Interviewer: What kind of surface does the binder cover on this target, a DUF2507 domain-containing protein from Periweissella?

Designer: A mostly helical one, with a hydrophobic stretch bordered by an acidic patch, a tryptophan and some basic side chains. The binder, a 63-residue minibinder, lays two helices across it. All structures and effects on binding here are computed predictions, not measurements.

Interviewer: The target sequence is: MIDATYEKLIAADGQPNAFAVNVLRDVLIPDVLQEDTASILYWAGKSLARKYPLASADEIVIFFLNAGFGELELIKDDTNQQYWRITGAFVDNRFTANENVPDFNLEAGFIAQQTEQQGDLAAEANFEVNAKKHEVKIHVQIDFTADVAL

The starting binder is: MNVEEFLELFMELFREPLEEVRAARRASGGKDERLARIERRLERAIERLAEEYEAVKRAREAQ

Here is the predicted structure of the unmutated complex.
Amino acid sequence: MIDATYEKLIAADGQPNAFAVNVLRDVLIPDVLQEDTASILYWAGKSLARKYPLASADEIVIFFLNAGFGELELIKDDTNQQYWRITGAFVDNRFTANENVPDFNLEAGFIAQQTEQQGDLAAEANFEVNAKKHEVKIHVQIDFTADVAL
Amino acid sequence: MNVEEFLELFMELFREPLEEVRAARRASGGKDERLARIERRLERAIERLAEEYEAVKRAREAQ
């Protein structure tokens, strides 16, 4: 019963309440945080990643499914940057329920901090949306401090 | 995840940033207005989430 959140999700009788989640994430929190919403959610995403350190990209994908953040996919993995994509029913619901672009800084901060912890290199991220496709792209910039001489 | 668990998650998510901003304010003697605003936002967010949590809990217990 102390339970991972995962065990509670798979044991629950019923689906997550999409309306309640939308109201909390897309109405109540932005209403309270106002212009600080983006920065505070990004910070909170980093705090979440520090609380739940994950060992791989695959574990981040699984966490996203279990947390109701969406279906996450690593699109591109370059030396100093990564591109991720978020799609799926949870993301569809947030785009459908809102006329404005929903905030994805919590997800961006989470991915940035996980990337930093996994690679021991500073990482930061932002997001861009394609509202017509219900797609979110997360850009992760990785700071490689390279003093490699030839 | 149900509504109560979601509210608890967000209250916990904001506590670490709140502790961090309070420490930064102590270190700066309370003179950074941006940090003061961020502290107030975090305190209000946690308070509002706690109010909703208690309301949901009371509604469940009344059933």

What happens when the binder takes L to R at position 7 and R to E at position 37?

Designer: The design ranks far worse than the start. Originally, L7 on the binder's first helix rests against target L24, and R37 on its second helix forms salt bridges with target E35 and D36. The variant has no reliable predicted placement. Charge at a hydrophobic contact and repulsion between acids are both plausible causes.

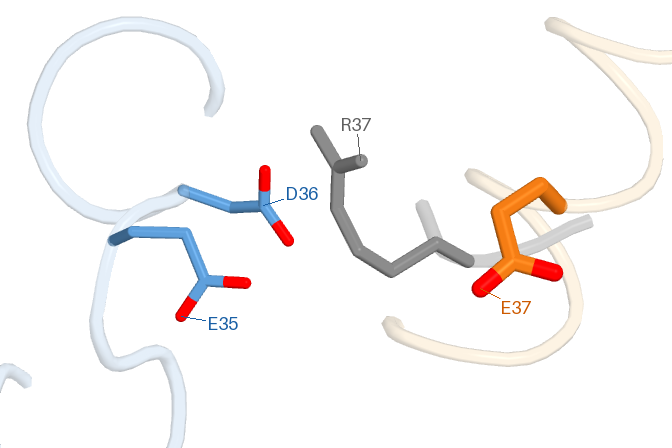
R to E at binder position 37, with the old side chain gray, the new one orange, and target E35 and D36 blue. The close-ups each come from a single predicted structure, whose polar contacts are dashed; a bond that most other predictions lack is treated as absent in the text.

Interviewer: What about A to I at position 55?

Designer: It ranks about the same, so the start remains the best design so far. Neither side chain at this second-helix position keeps steady contact with the target.

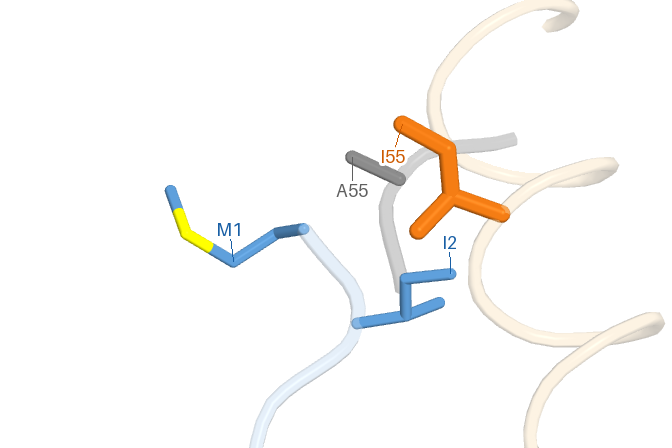
A to I at binder position 55, shown with target M1 and I2.

Interviewer: And F to Y at position 14 with E to S at position 16?

Designer: That pair ranks worse. Binder F14 sits among target I29, I40, L41 and A44; tyrosine loses I40, and binder F10 loses target I29. Serine hydrogen-bonds to target S47 but gives up the glutamate's salt bridge with target R50. The cost may come from that loss or from a hydroxyl in hydrophobic surroundings.

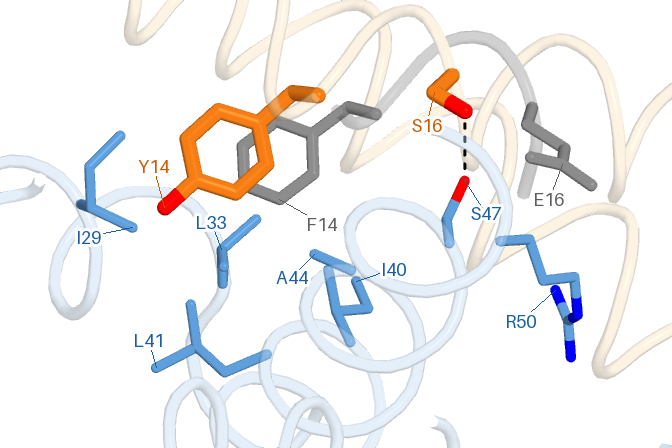
F to Y at binder position 14 and E to S at 16, with target I29, I40, L41, A44, S47 and R50.

Interviewer: Suppose L to R at position 7 comes with E to Q at position 16.

Designer: The result ranks far worse, with no trustworthy pose. Arginine puts charge where leucine meets target L24, and neutral glutamine cannot form the salt bridge with target R50. Either could contribute.

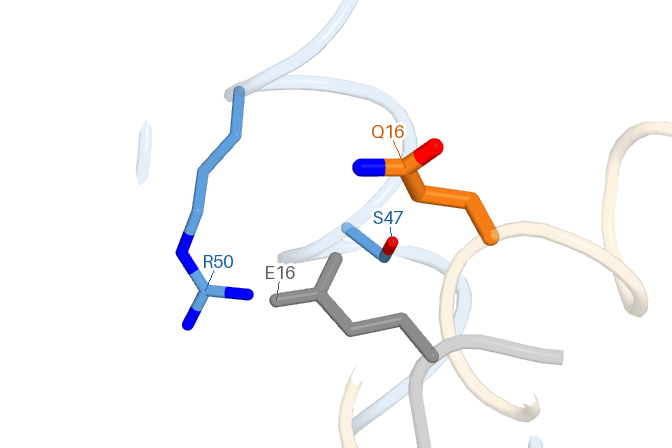
E to Q at binder position 16, with target S47 and R50.

Interviewer: How do R to K at position 37 and E to Q at position 52 fare?

Designer: They rank far worse. In the start, binder R37 pairs with target E35 and D36, while binder E52 lies against target L28. The variant's contacts are uncertain. Lysine keeps the charge, so arginine's reach and forked tip may matter, though the glutamine could also be responsible.

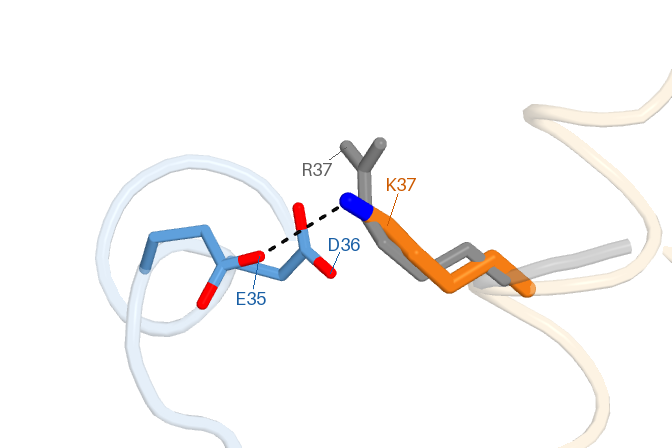
R to K at binder position 37, with target E35 and D36.

Interviewer: What of L to K at position 7 and E to D at position 20?

Designer: This design also ranks far worse and cannot be placed with confidence. Lysine replaces the leucine beside target L24. Binder E20 hydrogen-bonds to target W43 and pairs with target R50, partners that the shorter aspartate may struggle to reach.

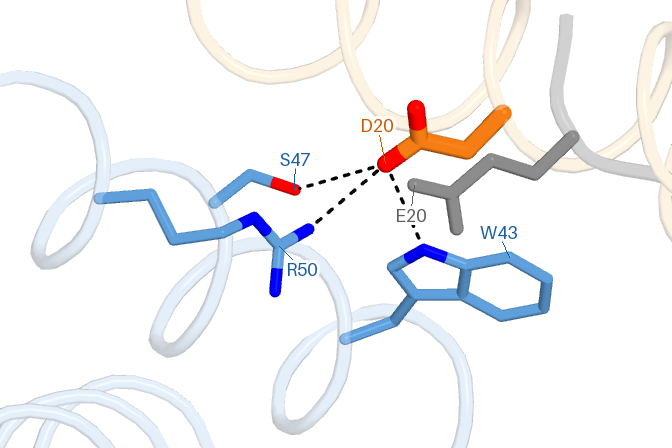
E to D at binder position 20, with target W43, S47 and R50.

Interviewer: And E to K at position 16 with R to E at position 37?

Designer: Together they rank far worse. Both reverse a charge in a salt bridge, setting lysine near target R50 and glutamate near target E35 and D36. Repulsion is a reasonable inference, but there is no dependable pose to check it against.

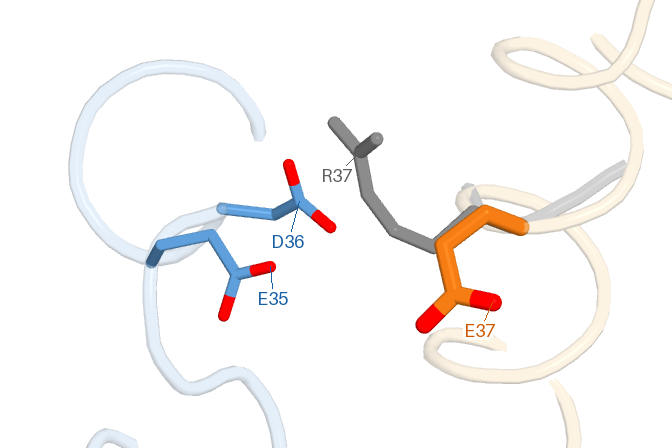
R to E at binder position 37, with the variant laid onto the earlier design's pose beside target E35 and D36.

Interviewer: What comes of L to F at position 13 and I to H at position 38?

Designer: The design ranks worse. Phenylalanine keeps the leucine's contact with target L48 and reaches target F69 and L106; histidine keeps target I40 and adds target D36. Contacts shift elsewhere: binder F6 trades target R25 for P16, and binder F10 and P17 lose target I29 and W43, respectively. The new side chains may disturb the wider fit.

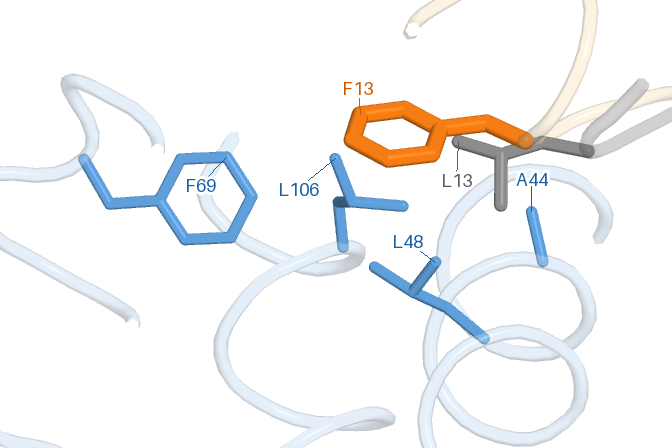
L to F at binder position 13, with target A44, L48, F69 and L106.

Interviewer: And L to W at position 13, alone?

Designer: It ranks worse. Tryptophan likewise extends from target L48 to F69 and L106, and binder F6 again trades target R25 for P16. Both aromatic replacements bring that distant shift, suggesting that bulk here changes how the first helix sits.

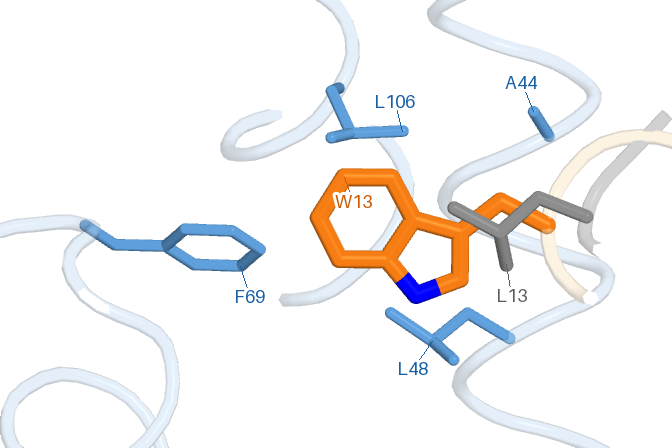
L to W at binder position 13, with target A44, L48, F69 and L106.

Interviewer: What does A to V at position 45 do?

Designer: It ranks better and becomes the best design so far. The alanine, on the second helix, only grazes target V32 and L33. Valine nestles against both and reaches target I29, although binder R48 loses target V32. The added methyl groups probably fill spare hydrophobic space. V45 is carried forward.

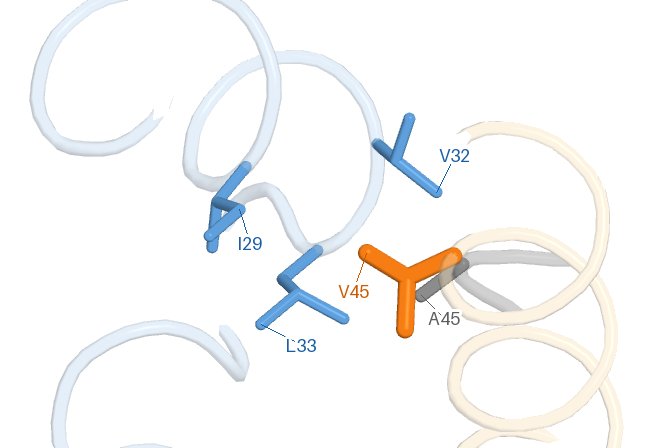
A to V at binder position 45, with target I29, V32 and L33.

Interviewer: From there, what about I to V at position 38 and R to Y at position 41?

Designer: That ranks far worse than the best design so far, and its placement is uncertain. Binder I38 touches target I40, while binder R41 lies along target L33 and Q34 and pairs with target E35 and D36. Tyrosine cannot supply those salt bridges, and valine may leave a gap.

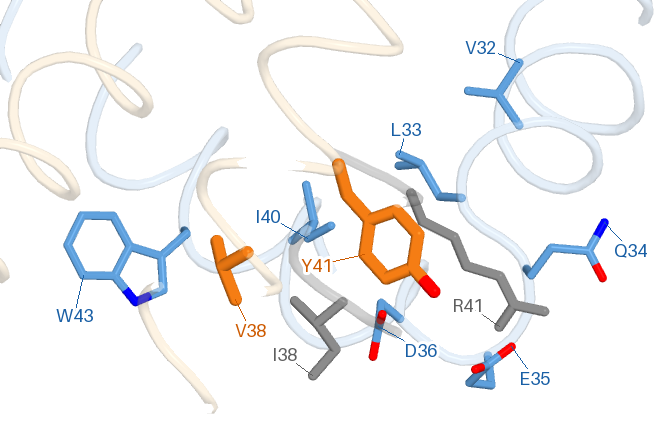
R to Y at binder position 41 and I to V at 38, with target L33, Q34, E35, D36 and I40.

Interviewer: How about F to V at position 6 with R to F at position 44?

Designer: The pair ranks far worse. Binder F6 spans target V21, L24 and R25, whereas valine reaches only L24. Position 44 touches target V32 with either side chain. The lost ring seems the likelier cause, though neither mutation is isolated.

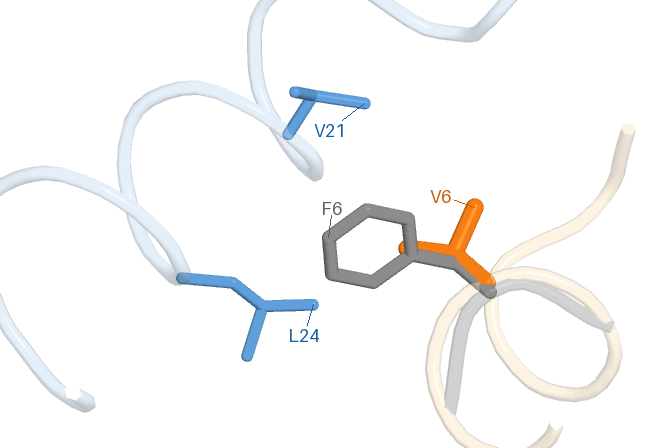
F to V at binder position 6, with the old binder laid onto the new pose beside target V21 and L24.

Interviewer: And I to H at position 38 by itself?

Designer: It ranks worse. Histidine retains the isoleucine's contact with target I40 and adds target D36, so no lost partner explains this. Perhaps a polar ring suits I40 less well than a branched hydrocarbon does.

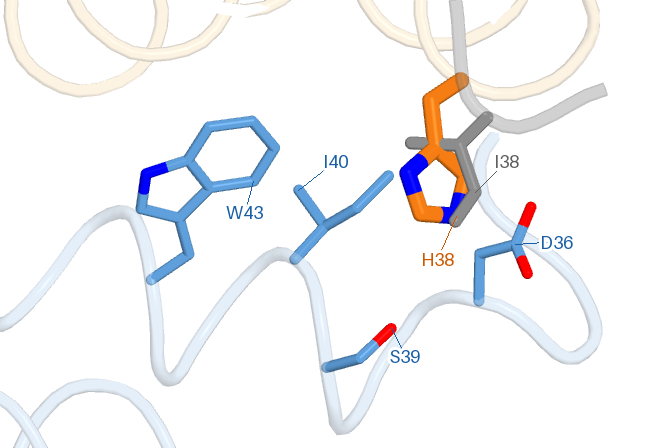
I to H at binder position 38, with target D36, S39, I40 and W43.

Interviewer: What about R to V at position 15?

Designer: The ranking is essentially unchanged, and the mutation is not kept. Although it lies between interface positions on the first helix, neither residue steadily engages the target.

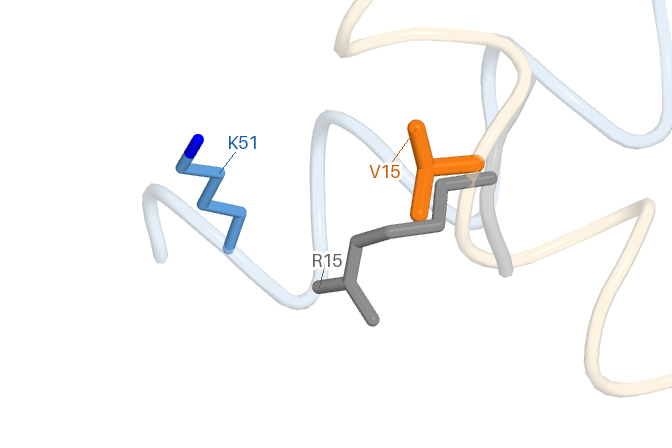
R to V at binder position 15, shown with target K51.

Interviewer: Suppose F to Y at position 14 joins R to K at position 37.

Designer: That design ranks far worse, without a credible pose. Tyrosine adds a hydroxyl where binder F14 meets target I29, L33, I40, L41 and A44, and lysine alters the group that pairs with target E35 and D36. Both changes look conservative, but these sites may demand a close match.

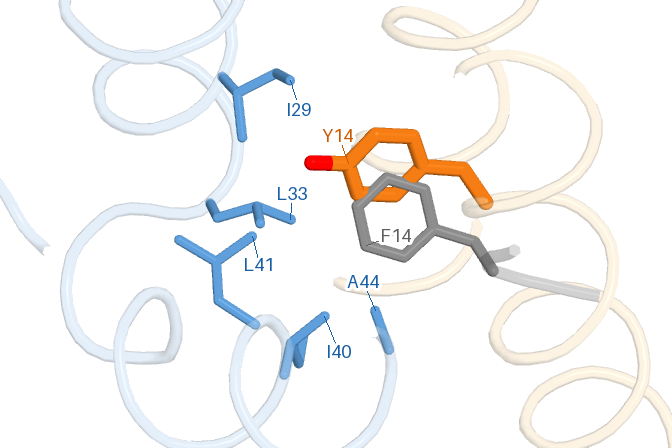
F to Y at binder position 14, with target I29, L33, I40, L41 and A44.

Interviewer: And V to M at position 21 with R to H at position 37?

Designer: They rank far worse, leaving the new contacts unresolved. Binder V21 only brushes target W43. Histidine is shorter than arginine and mostly neutral, so it probably cannot maintain the salt bridges to target E35 and D36; methionine's bulk may also contribute.

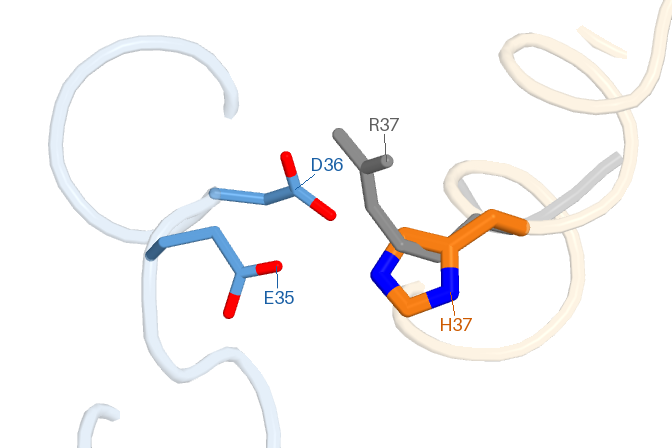
R to H at binder position 37, with the variant laid onto the earlier design's pose beside target E35 and D36.

Interviewer: How do L to W at position 7 and R to Q at position 41 fare?

Designer: Far worse is where they rank, and no reliable arrangement emerges. Tryptophan may crowd target L24 where leucine fits, while glutamine removes the charge that binder R41 offers target E35 and D36.

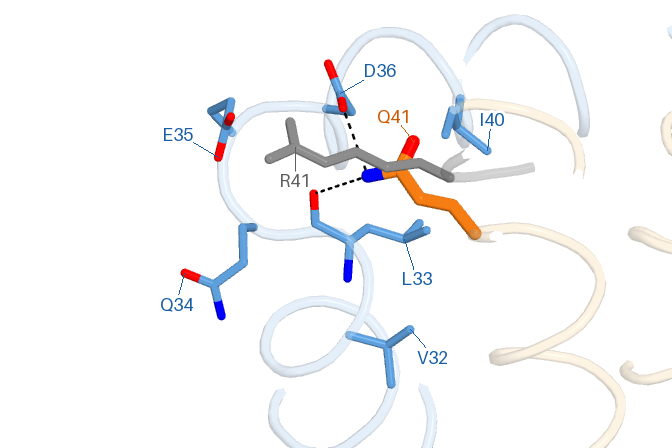
R to Q at binder position 41, with target L33, Q34, E35 and D36.

Interviewer: What happens with L to V at position 9 and V to D at position 45?

Designer: The design ranks far worse and has no convincing pose. Binder L9 touches target L48, which valine may not reach. Aspartate brings charge to the spot against target I29, V32 and L33, where shedding its water would probably be costly.

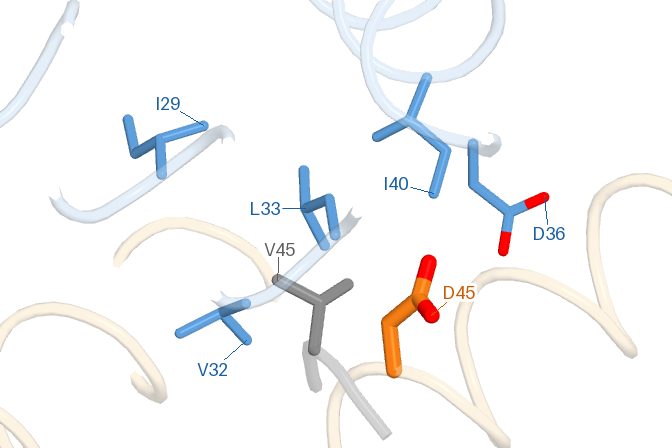
V to D at binder position 45, with target I29, V32, L33, D36 and I40.

Interviewer: And P to N at position 17 with V to T at position 21?

Designer: This one ranks far better and becomes the best design so far. Binder P17 rests against target W43, A44 and S47; asparagine keeps W43 and hydrogen-bonds to S47. Threonine, like valine, only skims target W43. Binder F6 gains target I29 and binder L13 gains target S47, while binder F10 loses target R25 and I29, and L13 loses target L106. The hydrogen bond may help, as may removing proline from a helix, but the credit belongs to the pair.

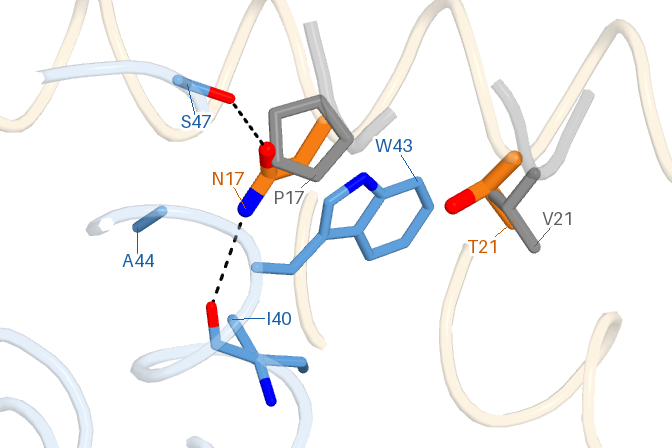
P to N at binder position 17 and V to T at 21, with target I40, W43, A44 and S47.

Interviewer: Which design is best overall?

Designer: The one combining A to V at position 45, P to N at position 17 and V to T at position 21. It ranks far better than the start, and its predicted interface is confident.

Its sequence is: MNVEEFLELFMELFRENLEETRAARRASGGKDERLARIERRLERVIERLAEEYEAVKRAREAQ

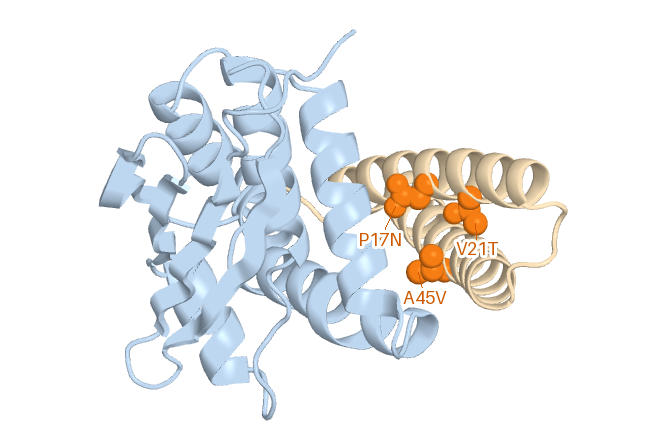
The whole final complex, with the target pale blue, the binder pale orange and side chains that differ from the start as orange spheres.

Interviewer: What does this target want from a binder?

Designer: The predictions favor a closely fitted hydrophobic core: binder F6 and L7 by target L24, L13 against target L48, F14 and I38 by target I40, and V45 against target I29, V32 and L33. Around it, they favor binder R37 and R41 facing target E35 and D36, and binder E20 reaching target W43 and R50. Binder N17, hydrogen-bonded to target S47, is favored together with binder T21.

They disfavor large aromatics at binder position 13 and histidine at 38, even though these add contacts. Designs that shrink F6, add a hydroxyl to F14, put charge at 45, or replace L7, E16 or either of those arginines also rank worse, though that evidence comes from paired mutations. Changes at positions 15 and 55, which lack steady target contact, make little predicted difference.